# Fitting a nanobody to a helical face of a Holliday junction resolvase

How do you cover a large aromatic side chain while accommodating the charged and polar groups around it? That is the problem at this site on the Holliday junction resolvase from Desulfosporosinus, where a helix presents a tryptophan near a glutamate and a glutamine, and neighbouring loops mix hydrophobic and charged residues.

Target: MLITISGRPIPAVRMTGRGKYVKPEAARYLAYKEQIGWLALSQTKEPIINPVSVNVKVFLHGKSSLMGNDGDVDNYLKSALDGCNKIVWLDDRQVNKATVEKIPCRHAKDERMEIEVLEVGE

Starting nanobody: EVQLVESGGGLVQAGGSLRLFCAASGFTVSSYSMAWLRQAPGKRREWVALILANGIIRYADSVKDRFTISRDNAKNTVSLQMNSLKPEDTAIYFCARRRGLPNVLWGQGTQVTVSS

All structures and binding outcomes here are computed rather than measured. Numbering is sequential along each chain, with no antibody scheme applied.

At the start, binder residues A35, L37, W47, L50, A96, R98 and V104 surround target W38. CDR2 follows the target helix from A27 to W38, and CDR3 reaches target K86 and I87. Each round modifies the current lead and is compared with it.

## 1. L52->F/R98->A/L101->R

Following L52->F/R98->A/L101->R, predicted binding is sharply reduced. In the lead, binder L52 touches target A31 and E34, binder R98 forms a salt bridge with that glutamate, and binder L101 rests against target K86 and I87. Alanine cannot keep the salt bridge, but the variant has no reliable modelled placement, and no single substitution can be blamed.

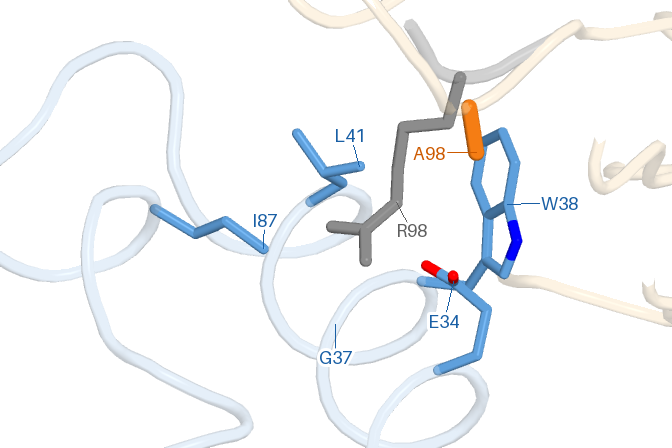
R98->A overlaid on the earlier pose, with the old side chain gray, the new one orange, and target residues including E34, W38 and L41 blue. In every panel, a dashed line is a polar contact in that particular model; the text follows the consensus of the predictions, so the two can differ.

## 2. R58->H/N103->D

Introducing R58->H/N103->D greatly decreases predicted affinity. Binder R58 had lain along target A31, Y32 and Q35, hydrogen bonding to the last, while binder N103 had no stable contact. Histidine may be too short to do the arginine's job, although this complex is too uncertain to show it.

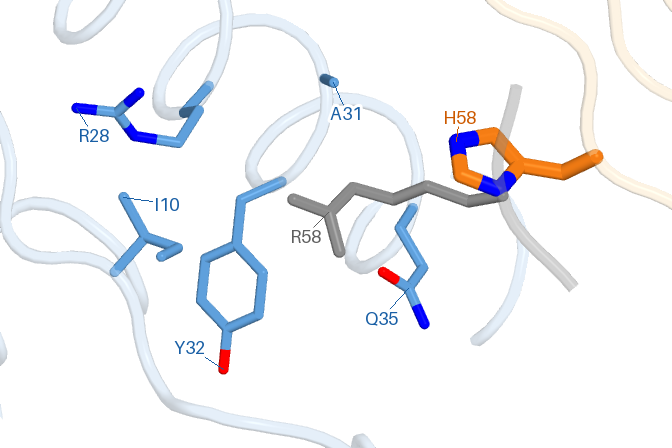
R58->H beside target A31, Y32 and Q35.

## 3. S33->M/V104->P

For S33->M/V104->P, the predicted verdict is neutral. Methionine gives up serine's hydrogen bond to target W38 but touches both that ring and target E34, and proline keeps valine's contacts with target W38 and L41. Elsewhere, binder W106 meets the tryptophan as binder L50 leaves it. These exchanges may roughly cancel, and neither substitution is kept.

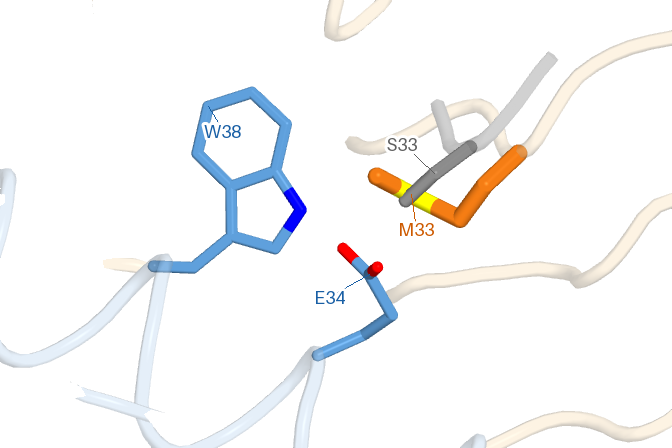
S33->M beside target E34 and W38.

## 4. S33->D/L101->P/P102->Y

I'd call S33->D/L101->P/P102->Y a predicted winner. Binder P102 had no lasting contact, whereas tyrosine reaches target L41, K45, E46, P47 and I87 and hydrogen bonds to the I87 backbone. Binder P101 retains target K86 but loses I87, and binder D33 trades a hydrogen bond to target W38 for a negative charge close to target E34.

The new loop contacts plausibly outweigh that repulsion, though the effects are not separated. All three substitutions are carried forward.

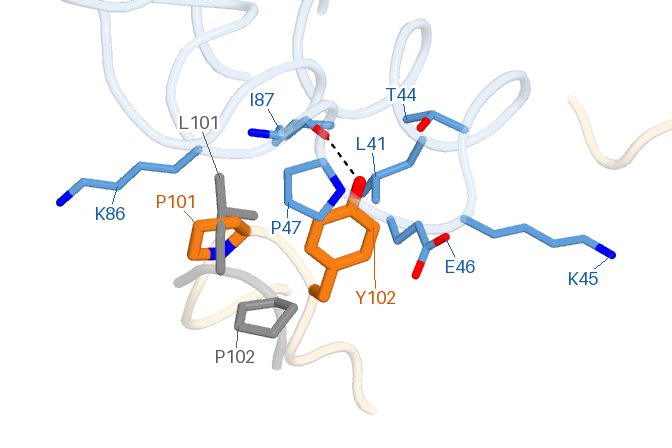
P102->Y and L101->P near target L41, K45, E46, P47, K86 and I87.

## 5. N54->T/Y102->R

Following N54->T/Y102->R, modelled binding is enhanced. Arginine keeps most of tyrosine's packing and its backbone hydrogen bond, adding bonds to the backbones of target T44 and K45 and to the T44 side chain. A guanidinium group suits such a loop because it can donate to several oxygens at once.

Binder N54 only grazed target A27, and threonine makes no stable contact, so arginine is the likelier contributor, though unproven. Both join the current lead.

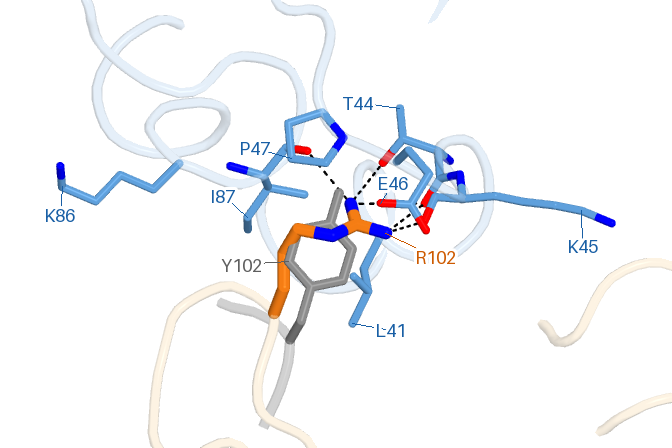
Y102->R among target T44, K45, E46, P47 and I87.

## 6. R58->N/A96->I/R102->S

Introducing R58->N/A96->I/R102->S severely lowers expected affinity, and no dependable complex emerges. Two binder arginines are shortened, one that bonded to target Q35 and one that bonded to target T44, K45 and I87. Isoleucine also adds bulk where binder A96 met target W38. Any of these could contribute.

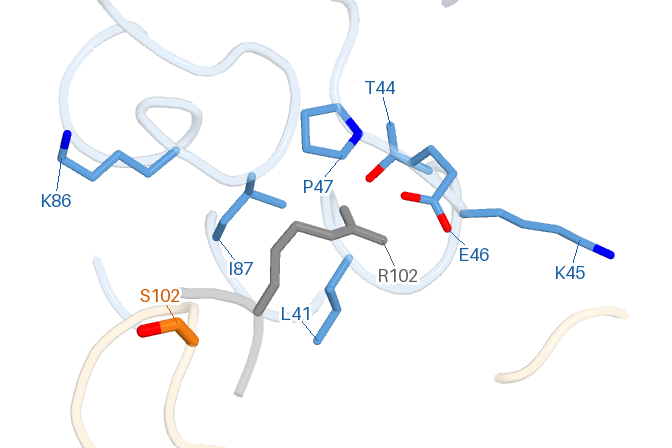
R102->S overlaid on the earlier pose, near target T44, K45 and I87.

## 7. R58->H

For R58->H alone, the computed verdict is a large loss. Histidine touches target R28 and A31 but loses Y32 and Q35, including the hydrogen bond. Binder L50, L52 and I56 also shed helix contacts, suggesting that the arginine helps seat CDR2 as a whole. This substitution could therefore account for much of the loss in round 2.

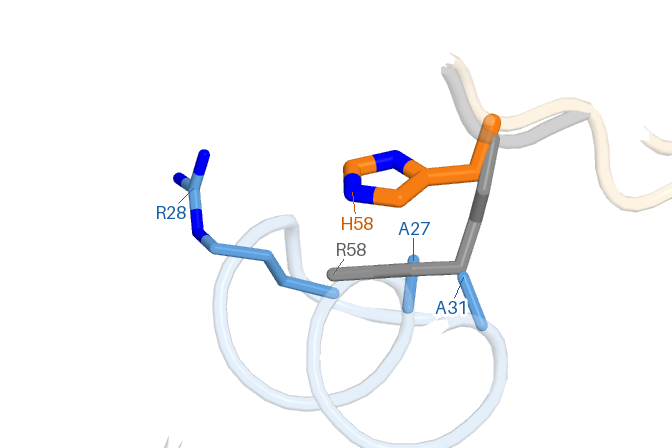
R58->H near target A27, R28 and A31, with the old binder overlaid on the new pose.

## 8. R102->D

I'd call R102->D a loser for predicted binding. The arginine's hydrogen bonds and packing in the target loops disappear, and aspartate merely brushes target K86. A short carboxylate cannot donate to backbone carbonyls and may be repelled by target E46. Contacts gained elsewhere, such as binder W47 with target L39, apparently do not compensate.

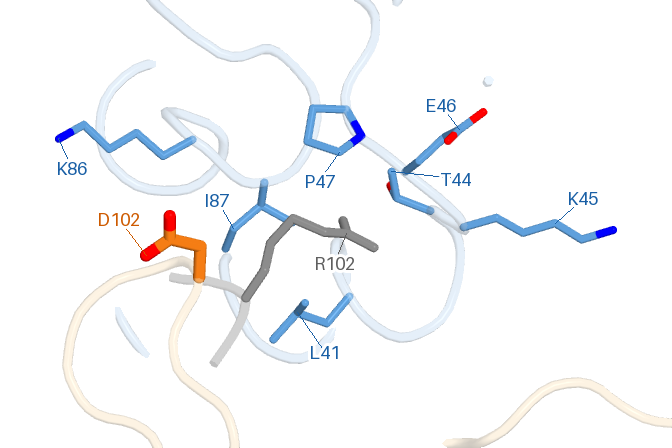
R102->D with target T44, E46, K86 and I87.

## 9. R98->S

Following R98->S, predicted binding is reduced. In the current lead, binder R98 pairs with target E34, hydrogen bonds to the target G37 backbone and lies against target W38. Serine manages only a hydrogen bond to the glutamate. That seems a poor replacement for charge and reach, perhaps especially with binder D33 also near that acid.

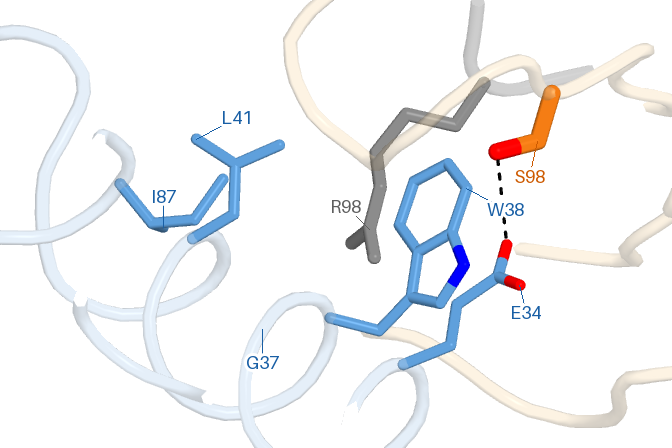
R98->S beside target E34, G37 and W38.

## 10. P101->V

Introducing P101->V greatly decreases computed affinity. Both side chains touch target K86 and I87, so the local contacts do not explain it. Farther away, binder I56 loses target A31 and binder R58 loses its packing against target Q35. Proline's constrained backbone may hold CDR3 in a useful shape, but that is an inference.

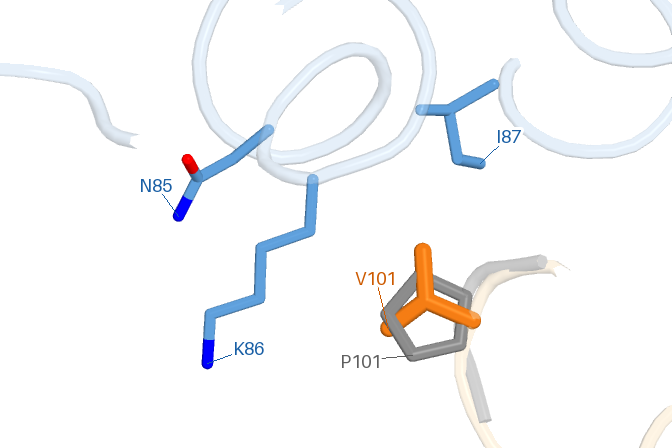
P101->V beside target N85, K86 and I87.

## 11. L52->Y

The predicted verdict on L52->Y is a large loss. Leucine fits against target L30, A31 and E34. Tyrosine hydrogen bonds to the L30 and A31 backbones but keeps only the packing with A31, while binder R58 loses target Y32. The ring is probably too bulky this close to the helix, whatever its hydrogen bonds add.

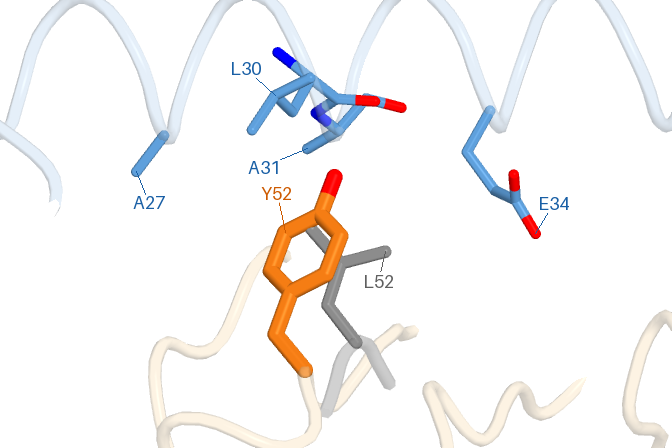
L52->Y beside target L30, A31 and E34.

## 12. L52->M/R58->L/P101->V

I'd expect L52->M/R58->L/P101->V to lose by a wide margin. Binder M52 and L58 each retain only target A31, and leucine has no side-chain donor for target Q35. Binder V101 keeps proline's contacts, but it was very costly alone, so the share due to the CDR2 substitutions is unclear.

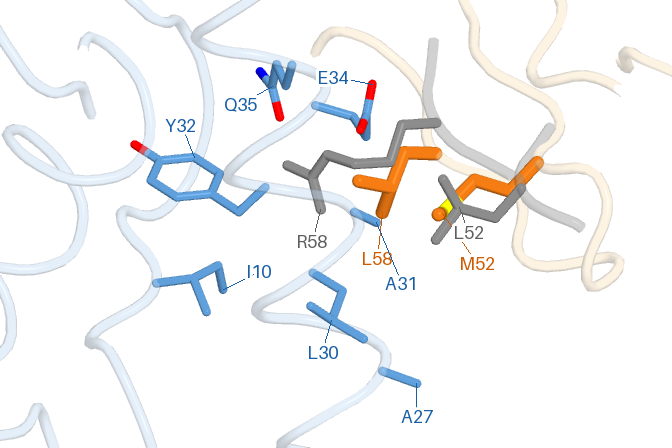
R58->L and L52->M along target L30, A31, Y32, E34 and Q35.

## 13. A35->Q

Following A35->Q in the binder, modelled binding drops steeply. Alanine simply sat against target W38, while glutamine keeps that contact and hydrogen bonds to target E34 and W38. However, binder L52 loses target L30 and E34, and binder R58 loses packing with target Q35. The longer side chain may wedge CDR2 away from the helix.

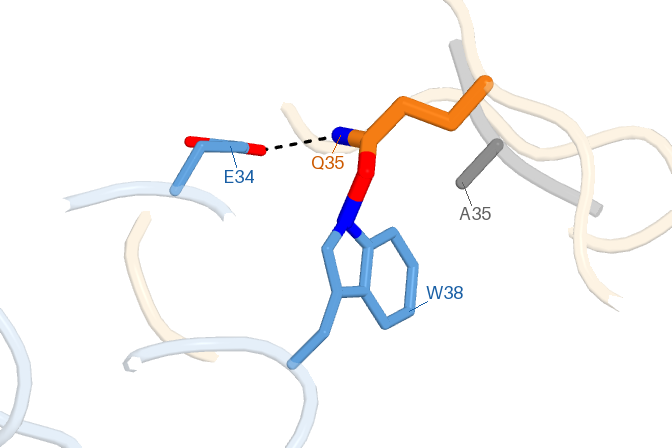
Binder A35->Q beside target E34 and W38.

## 14. I56->L/R58->N/P101->G

Introducing I56->L/R58->N/P101->G decreases predicted affinity. Binder L56 keeps target A27 but loses A31, and glycine only skims target K86 and I87. Asparagine loses target Y32 yet still hydrogen bonds to target Q35. That surviving bond might explain why the loss is milder than with histidine at binder position 58, though the accompanying substitutions cloud the comparison.

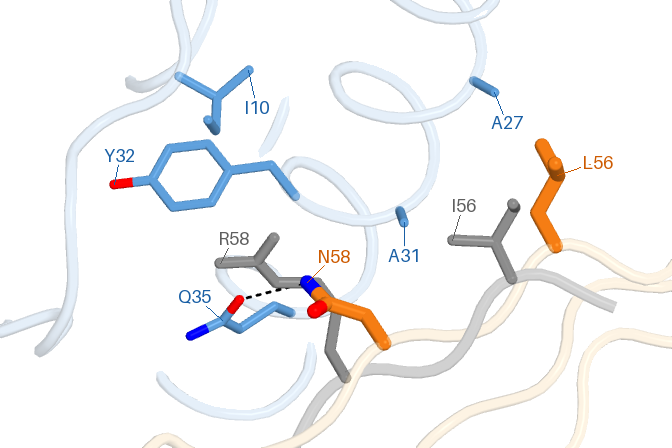
R58->N and I56->L near target A27, A31, Y32 and Q35.

## 15. A35->W/L50->K/R102->V

For A35->W/L50->K/R102->V, the computed verdict is a heavy loss. With no trustworthy placement, only the old contacts offer clues. Tryptophan could crowd target W38 where alanine fitted, lysine puts a charge where leucine lay against target E34 and Q35, and valine cannot reproduce the arginine's hydrogen bonds to the target loops.

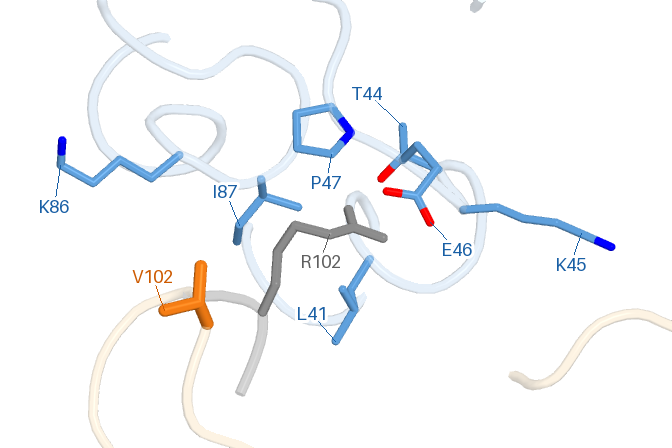
R102->V overlaid on the earlier pose, near target T44, K45, P47 and I87.

## 16. R58->Q

I'd call R58->Q a major loser for predicted binding. Glutamine touches only target A31, giving up Y32 and Q35, and binder I56 also slips off target A31. Although glutamine can donate hydrogen bonds, it makes none to the target here. Polarity alone seems insufficient without suitable geometry.

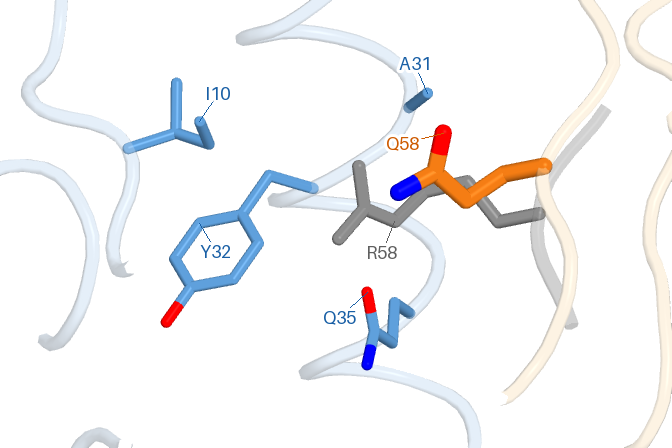
R58->Q beside target A31, Y32 and Q35.

## 17. L52->V

Following L52->V, predicted binding is enhanced. Valine keeps target A31 and lets go of L30 and E34. Meanwhile, binder D33, W47 and I56 gain contact with target E34, L39 and R28 respectively, although some others lapse, including binder P101 with target I87. A smaller side chain may let the binder settle better on the helix, consistent with tyrosine's poor result. Valine joins the current lead.

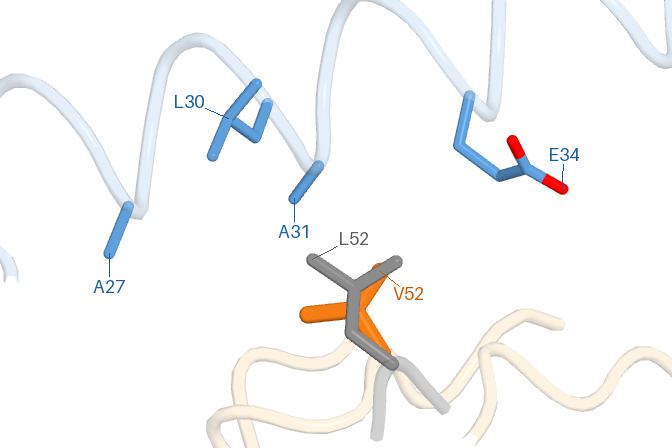
L52->V near target A27, L30, A31 and E34.

## 18. I56->K/A96->F

Introducing I56->K/A96->F sharply decreases expected affinity and leaves the binding orientation unresolved. Binder I56 had covered target A27, R28 and A31, so lysine could bring like charges together. Phenylalanine may overfill the space between binder position 96 and target W38. Neither effect is isolated, and the lead stands.

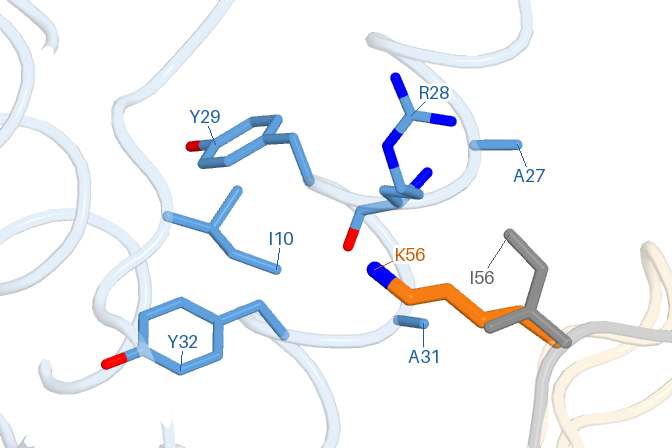
I56->K overlaid on the earlier pose, near target A27, R28 and A31.

## The resulting design

The best design comes from round 17 and carries S33->D/L52->V/N54->T/L101->P/P102->R relative to the start. It is predicted to bind far better than the starting nanobody, with a confidently modelled interface.

Final nanobody: EVQLVESGGGLVQAGGSLRLFCAASGFTVSSYDMAWLRQAPGKRREWVALIVATGIIRYADSVKDRFTISRDNAKNTVSLQMNSLKPEDTAIYFCARRRGPRNVLWGQGTQVTVSS

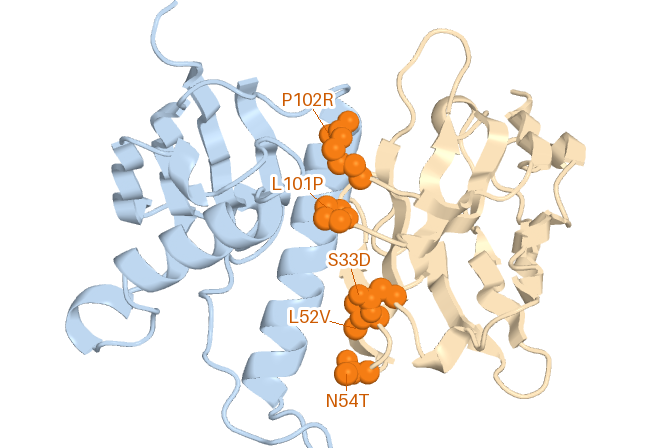
The final complex, with the target pale blue, the binder pale orange and the side chains that differ from the start as orange spheres.

## What this target wants from a binder

The predictions favor a close-fitting, largely hydrophobic cradle for target W38, formed by binder A35, L37, W47, A96 and V104. Position 35 does better small. The same may hold for 96, though it was enlarged only alongside other substitutions.

Around that core, they favor three binder arginines with distinct jobs. R58 lies against target Y32 and hydrogen bonds to target Q35, R98 pairs with target E34, and R102 bonds to the target backbone at T44, K45 and I87. Replacing any one alone lowers predicted binding.

They also favor compact valine at binder position 52 and proline over valine at 101, with hydrophobic L50 and I56 retained against the helix. Binder D33 and T54 were never tested alone, so neither is an established benefit.

The things to avoid, on these predictions, are shortening those arginines, putting an acid at binder position 102, and adding bulk at 35 or 52. At those last two sites, even new hydrogen bonds do not appear to repay the packing lost nearby.